# Designing a minibinder against a secreted Zn-dependent protease from Pseudomonadaceae

Here is the target: MHRRWLLPLLLGPLLLATGPVSAEPRLQNRVESFDVSGATVDTIRASLNRHRQHSANRVEWHFNWESTPGQCRITEVRTEVSVTLHQPRLLPDPQRPASVQQQWDAYLLALQAHQEGHVELALNSAREIERAIMALPPASSCDQLQASANATGRRLQEQLAADDREYDKRTQQGTLDGAHFP

And the starting binder: MRRRYPHLVTIINTETTINPDGTSVIEQSVQQWEIESEDDGDLVIEEIEIQLNPDGSITIRQHLEIRERRPQ

Co-folded model of the target and the binder:
């Protein structure tokens, strides 16, 4: 059951934050599966490689401001993180040796752990974006405030992109975590 | 009657491929246009798709959509 609950484990720690935090992003998860077949490592690999193995993390932020004479300030920031995981599902095969099944099970667990790392980076980015935009001081015009908020969001988005690239380089695209099926 | 606001939409698409040896290639495009929307604030959408390729490389696709409310 470990494999099927990795997504709840990701959500669980984030949902257990102590006390109310209005800056917490809303998280939505979706898992989409594709079928993989085979009784041997080679046939499973061939079946797996017919599909695009991918995941998508989506971060949205929305902010409002209001103007008073000579001043514009941020009034609201909302964030959402949506995760779509396209994961393989290995179909039963009575000819598959237990050792091959065990290799698959280890691969799938490692794949899920690697994807969990990218999800955590996205959640951290969403929290920082919300905090940073809400913390902007009032500006003398709404054009200036909007420019500052969008510049802040873009900087943090660029940091997320760099963090994702560094994460994959550090983990060798999941290989060090076992997220590569031989 | 719902008011509509002009927005400047900017789309930035970035594709990074990280090879098994750690080298990488990055490609980026930018597009802009105006729309009208009932949203009275700004909206930013970032989507990151991570694709595991059969040769062991990873492709990371970033789609950044920025909708900046403009004055009327």
């Amino acid at each position: 059951m470990h494999r099927r609950w990795l997504l709840p484990l990701l959500l669980g720690p984030l949902l257990l934050a102590t006390g109310p935090v209005s800056a917490e992003p809303r998280l939505q998860n979706r898992v989409e599966s594709f079928d993989v077949s085979g009784a041997t490592v080679d046939t499973i690999r061939a079946s797996l490689n017919r599909h695009r193995q991918h995941s998508a993390n989506r971060v949205e932020w929305h902010f409002n401001w209001e103007s008073t004479p000579g001043q514009c300030r941020i009034t609201e920031v909302r964030t959402e993180v949506s995760v779509t995981l396209h994961q393989p599902r290995l179909l039963p095969d009575p000819q598959r040796p237990a050792s091959v099944q065990q290799q698959w099970d280890a691969y799938l667990l490692a794949l899920q752990a690697h994807q969990e790392g990218h999800v955590e980076l996205a959640l951290n980015s969403a929290r920082e974006i919300e905090r940073a935009i809400m913390a902007l001081p009032p500006a003398s015009s709404c054009d200036q405030l909007q420019a500052s908020a969008n510049a802040t969001g873009r900087r943090l988005q660029e940091q997320l992109a760099a963090d994702d690239r560094e994460y994959d380089k550090r983990t060798q695209q999941g290989t060090l975590d076992g997220a590569h099926f031989p | 009657m719902r008011r509509r606001y002009p927005h400047l939409v900017t789309i930035i698409n970035t594709e990074t491929t990280i090879n098994p040896d750690g080298t990488s290639v990055i490609e980026q495009s930018v597009q802009q246009w105006e729309i009208e929307s009932e949203d009275d604030g700004d909206l930013v959408i970032e989507e990151i798709e991570i694709q595991l390729n059969p040769d062991g490389s990873i492709t990371i696709r970033q789609h950044l959509e920025i909708r900046e409310r403009r004055p009327q």

Nothing here was measured in an experiment; the structures and binding effects are all computational predictions.

## 1. D40→L, E49→S and I50→Q

We began with three substitutions. Binder D40 hydrogen-bonded to target N64, E49 formed a salt bridge with target R52 and touched H54, and I50 paired backbones with target S55.

The variant came out behind in the prediction, with no reliable placement. Removing two polar anchors may have hurt, but we could not single out a substitution.

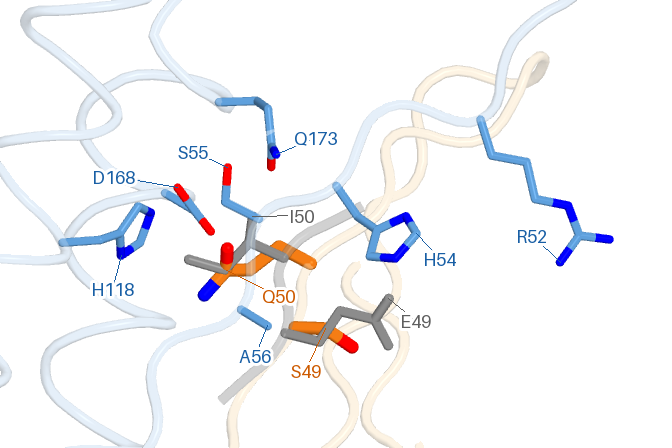
I50→Q and E49→S near target R52, H54 and S55, with old side chains gray, new ones orange and target residues blue. Only one of the repeated predictions is pictured each time, with dashes for its possible hydrogen bonds; only those that persist from model to model count as bonds in the text.

## 2. I58→L

Next came a change of branching at binder I58, which only grazed target Q173. The predicted effect was negative, and the binding mode became uncertain. Perhaps isoleucine, which favors strands, supported the binder's own sheet.

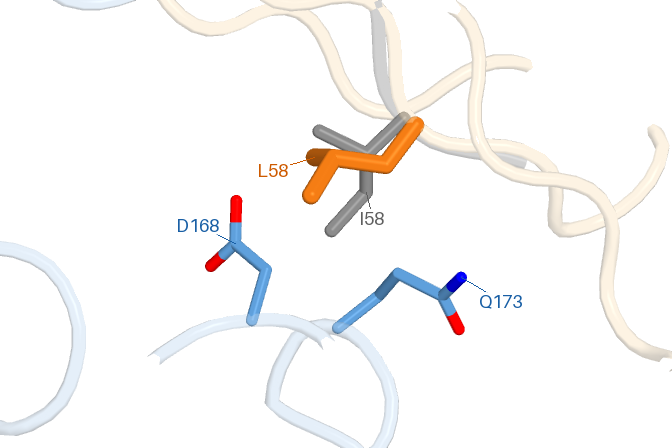
I58→L in an overlay, with target D168 and Q173.

## 3. L43→E

Binder L43 lay against target H62. With glutamate there, the variant was predicted to bind more weakly and could not be placed with confidence. The new charge may have been repelled by nearby target E60.

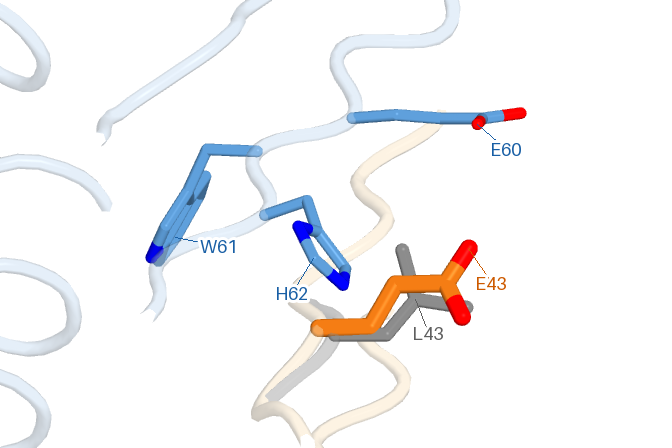
L43→E in an overlay, with target E60, W61 and H62.

## 4. E47→H

What about binder E47, resting on target A56 and R58? Histidine left the prediction essentially level. It touched the same two residues, suggesting that a negative charge was not essential here. We stayed with the starting design.

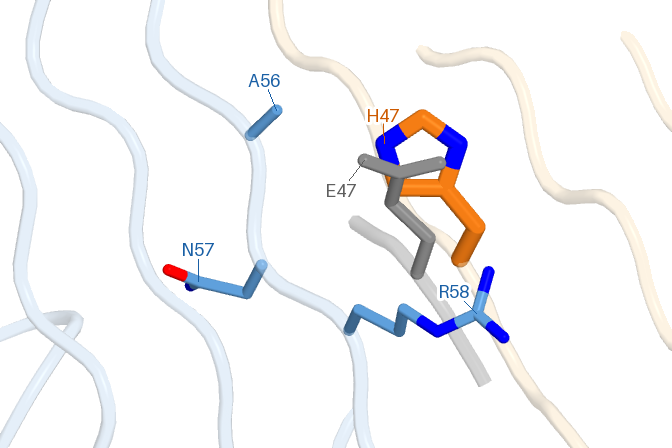
E47→H beside target A56, N57 and R58.

## 5. L52→E

Binder L52 sat on the strand that paired with the target, just brushing target Q53 and Q173.

This variant came out far ahead in the prediction and became the running best. E52 formed a backbone hydrogen bond with target Q53, and binder R70 gained a salt bridge to target D143. Notice that the new local bond used the main chain: glutamate may have helped indirectly, by letting the strand pair further along.

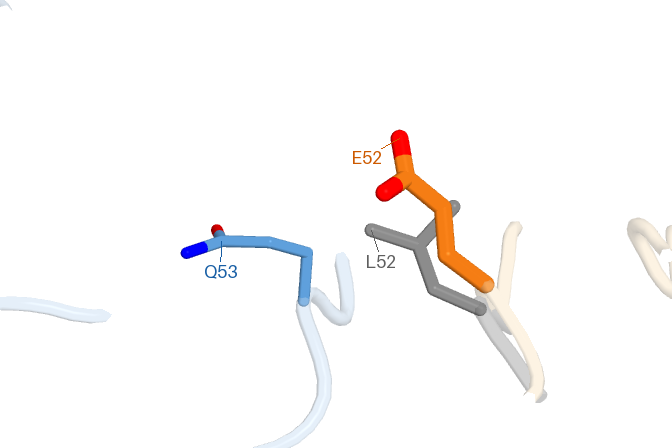
L52→E in an overlay, with target Q53.

## 6. Q32→R

Binder Q32, on another strand, had no persistent contact with the target. The predicted effect of arginine was positive, so we carried it forward. R32 made no lasting contact either, leaving the gain unexplained.

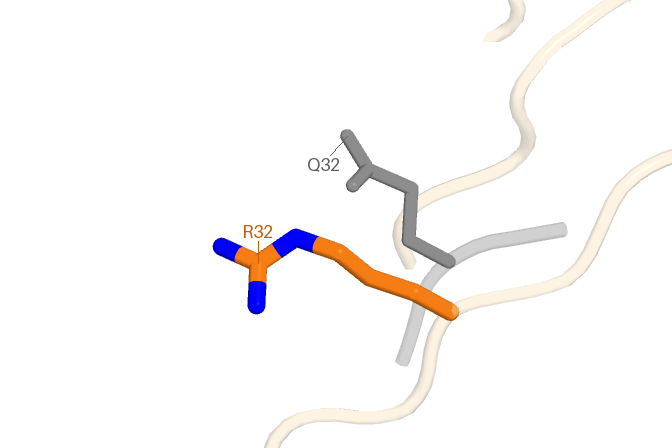
Q32→R, with no target residue near enough to draw.

## 7. L43→S and E65→F

We returned to binder L43, against target H62, and also changed E65, which made no regular target contact.

The pair was predicted to bind more tightly, and both substitutions joined the running best. S43 still touched target H62 and now hydrogen-bonded to it, while F65 stayed out of the interface. Binder E46 gained a hydrogen bond to target Q157, although D39 and E49 lost theirs to target H62 and H54. A small, neutral hydroxyl plausibly suited H62, but F65 may have contributed too.

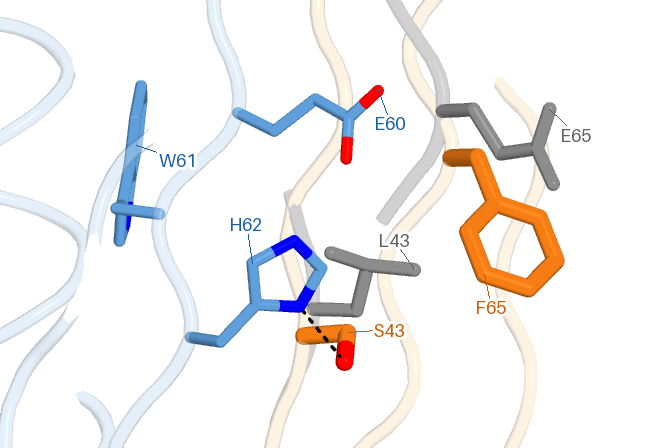
L43→S and E65→F, with target E60, W61 and H62.

## 8. I45→E

Binder I45 rested on target R58 and E60. Would a charge suit that spot?

The variant fell far behind in the prediction. The binder adopted another pose, with E45 out of steady contact. Isoleucine probably fitted against the nonpolar stems of those charged side chains while keeping its own strand extended.

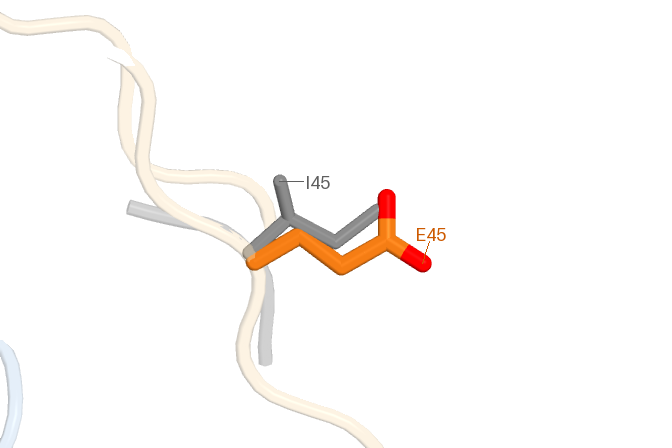
I45→E in an overlay, with no target residue near enough to draw.

## 9. I45→H and I50→S

Here binder I45, over target R58 and E60, changed along with I50, the backbone partner of target S55.

The predicted effect was strongly negative. Again the binder shifted, and neither new residue held onto the target. Losing two β-branched hydrophobic residues may have undermined the strand, though their shares could not be separated.

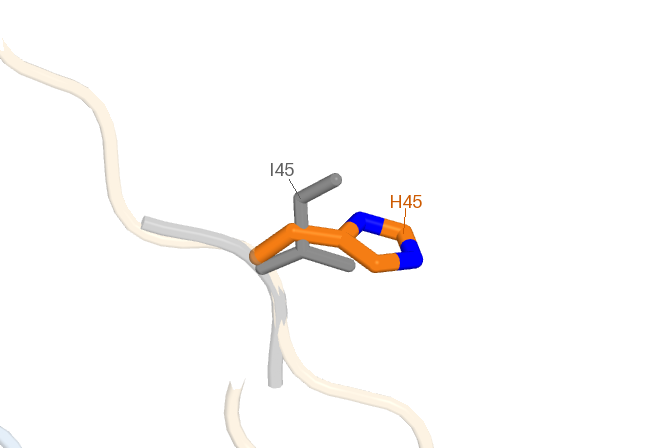
I45→H in an overlay, with no target residue near enough to draw.

## 10. V44→S, E46→Y and E68→R

Binder V44 paired backbones with target W61 and touched its side chain. E46 paired with target V59 and hydrogen-bonded to Q157, while E68 by now only skimmed target Q146 and N150.

Together these substitutions came out ahead in the prediction, giving us a new running best. Both backbone pairings survived. S44 added a hydrogen bond to target N150. Y46 lay against target W61, R154, Q157 and E158, hydrogen-bonding to the last two, and binder I48 also reached that pair. R68 took over from binder R70 as the salt-bridge partner of target D143. The gain probably reflected this fuller engagement of the helix beside the target's strand, though no substitution could claim it alone.

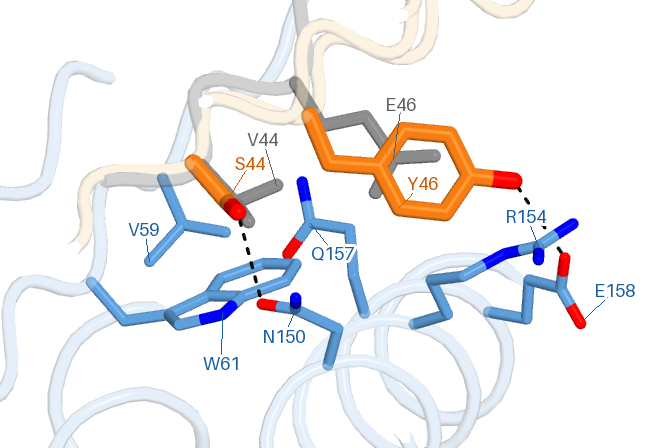
E46→Y and V44→S among target V59, W61, N150, R154, Q157 and E158.

## 11. Y46→F, E47→Q and R68→I

Binder Y46 spanned target W61 and the helix, E47 touched target R58, and R68 formed that salt bridge with target D143.

This combination was predicted to bind much more weakly. F46, lacking the hydroxyl, kept target V59, W61 and Q157 but lost R154 and E158. Q47 still touched target R58, whereas I68 could form no salt bridge. The lost polar links were a plausible cause.

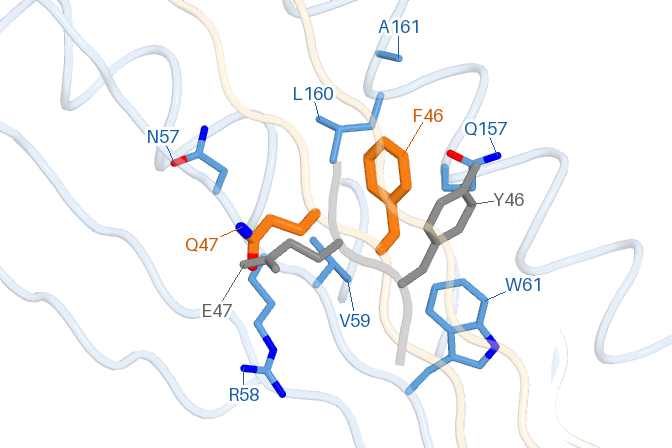
Y46→F and E47→Q, with target R58, V59, W61 and Q157.

## 12. D42→K

Now consider binder D42, which paired backbones with target F63 and hydrogen-bonded to W65 and Q146. Lysine put the variant far behind in the prediction, without a dependable pose. A long, positive side chain presumably could not replace a short hydrogen-bond acceptor.

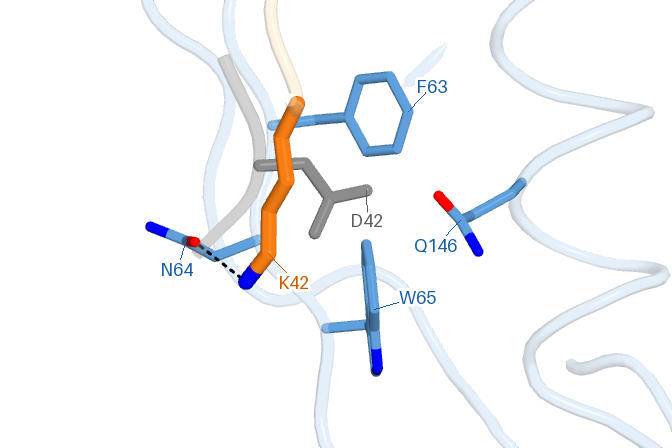
D42→K near target F63, N64, W65 and Q146.

## 13. E47→Q

This time binder E47, against target R58, changed alone. The predicted effect was negative. Q47 kept that contact, but binder I48, Q51 and P71 lost touch with target E158, H54 and C142, respectively. Since histidine had been tolerated earlier, charge alone was an unconvincing explanation. The milder drop also suggested that E47→Q accounted for only part of variant 11's decline.

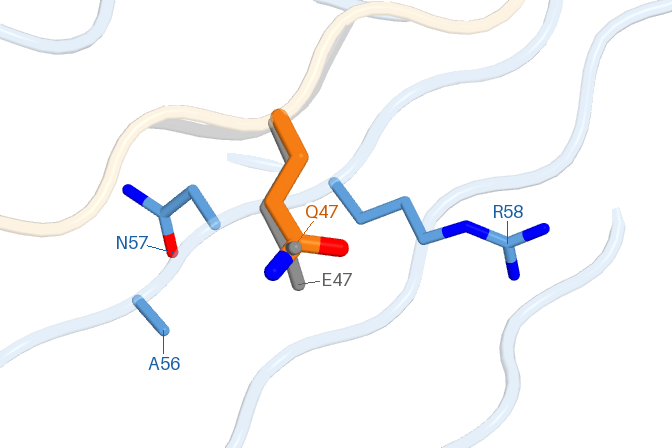
E47→Q beside target A56, N57 and R58.

## 14. I45→L, Y46→D and Q51→N

All three lay on the pairing strand: binder I45 on target R58 and E60, Y46 between target W61 and the helix, and Q51 on target H54.

Binding was predicted to be far weaker. In an altered pose, L45 and N51 had no lasting contacts, and D46 merely grazed target R165. Replacing a broad ring with a short acid near target E158 may have hurt, but every variant that replaced I45 had changed pose.

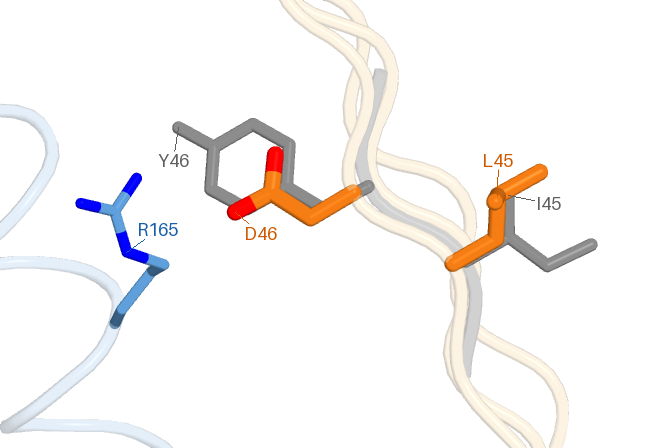
Y46→D and I45→L in an overlay, with target R165.

## 15. S44→L

Binder S44 paired with target W61 and hydrogen-bonded to N150. With leucine, the variant came out a long way behind in the prediction. The pairing remained, but the N150 bond disappeared, and binder Y46 lost contact with target W61 and R154. Valine had also accompanied a less engaged position 46, so bulk here may have crowded that neighbor.

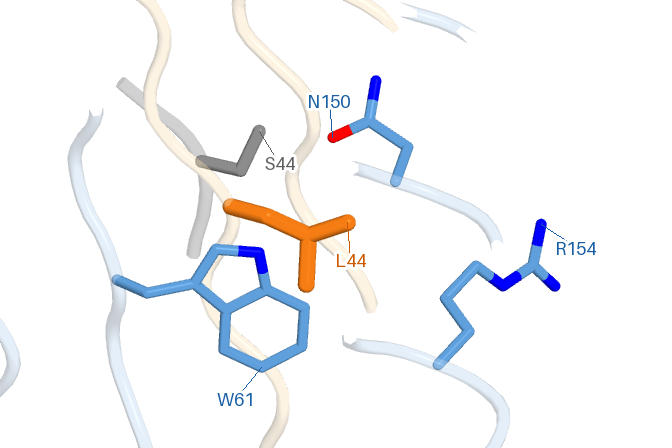
S44→L among target W61, N150 and R154.

## 16. G41→P and E52→L

Binder G41, in a loop, lightly touched target F63 and N64, while E52 paired backbones with target Q53.

The pair was predicted to bind more weakly. P41 rested on target N64, and L52 kept the pairing, so that bond did not require glutamate. Binder E47 gained a salt bridge to target R58, but S43 and I48 lost packing against target H62 and E158. Either a stiffer loop or the returning leucine could have been responsible.

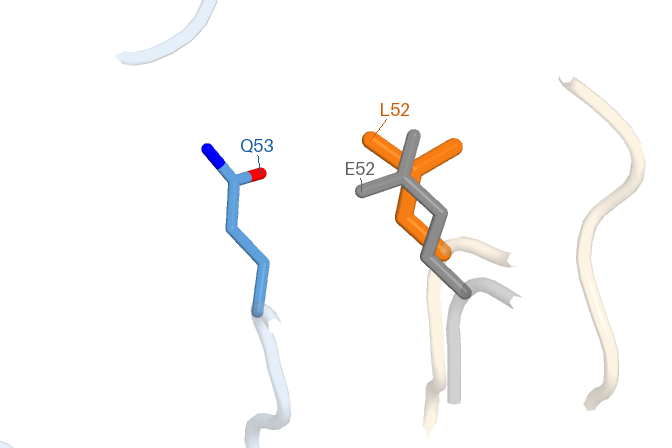
E52→L beside target Q53.

## 17. D40→N and D42→E

Binder D40 hydrogen-bonded to target N64, and D42 to target W65 and Q146. The predicted effect of these conservative substitutions was sharply negative, with no trustworthy placement. Glutamate's extra length may have spoiled the geometry at 42, although N40 could share the blame.

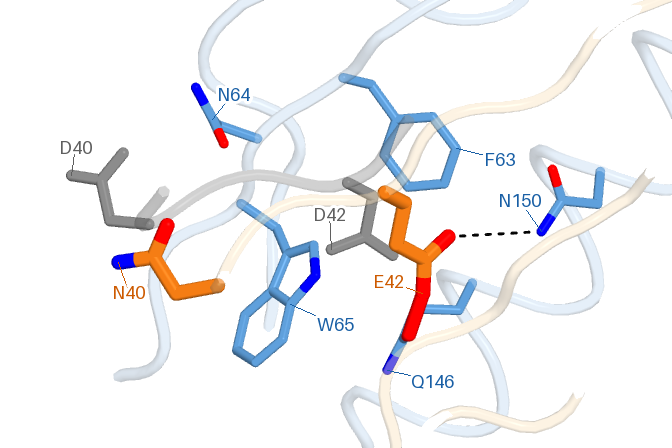
D42→E and D40→N near target F63, N64, W65, Q146 and N150.

## What the predictions favor

Variant 10 was the overall best, far ahead of the start in the prediction and with a confidently modelled interface. It carried Q32→R, L43→S, V44→S, E46→Y, L52→E, E65→F and E68→R.

Its sequence: MRRRYPHLVTIINTETTINPDGTSVIEQSVQRWEIESEDDGDSSIYEIEIQENPDGSITIRQHLFIRRRRPQ

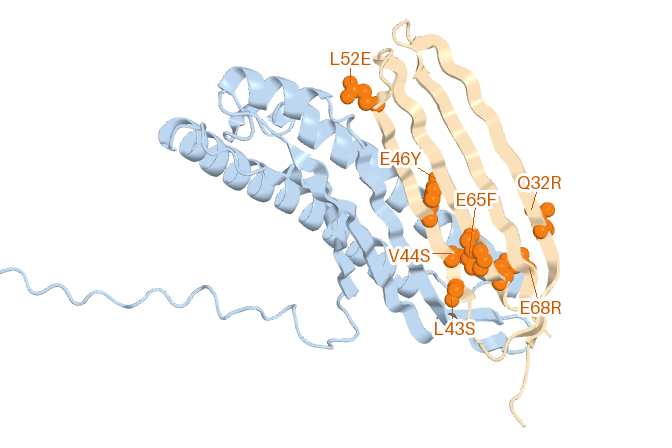
The final complex, with the target pale blue, the binder pale orange and substituted side chains as orange spheres.

So what did this target want? The predictions favored an extended strand, with binder positions 42, 44, 46, 48, 50 and 52 pairing along the target's backbone from F63 to Q53.

On that strand, they favored aspartate at 42 for target W65 and Q146, small hydroxyls at 43 and 44 for target H62 and N150, and isoleucine at 45 over target R58 and E60. Glutamate was preferred at 52. Tyrosine at 46 and arginine at 68, introduced alongside S44, engaged the target's helix, including E158 and D143.

The predictions argued against lengthening D42, putting an acid at 43 or bulk at 44, replacing I45, and using glutamine at 47. Even positions with little or no target contact mattered, with arginine favored at 32 and isoleucine at 58.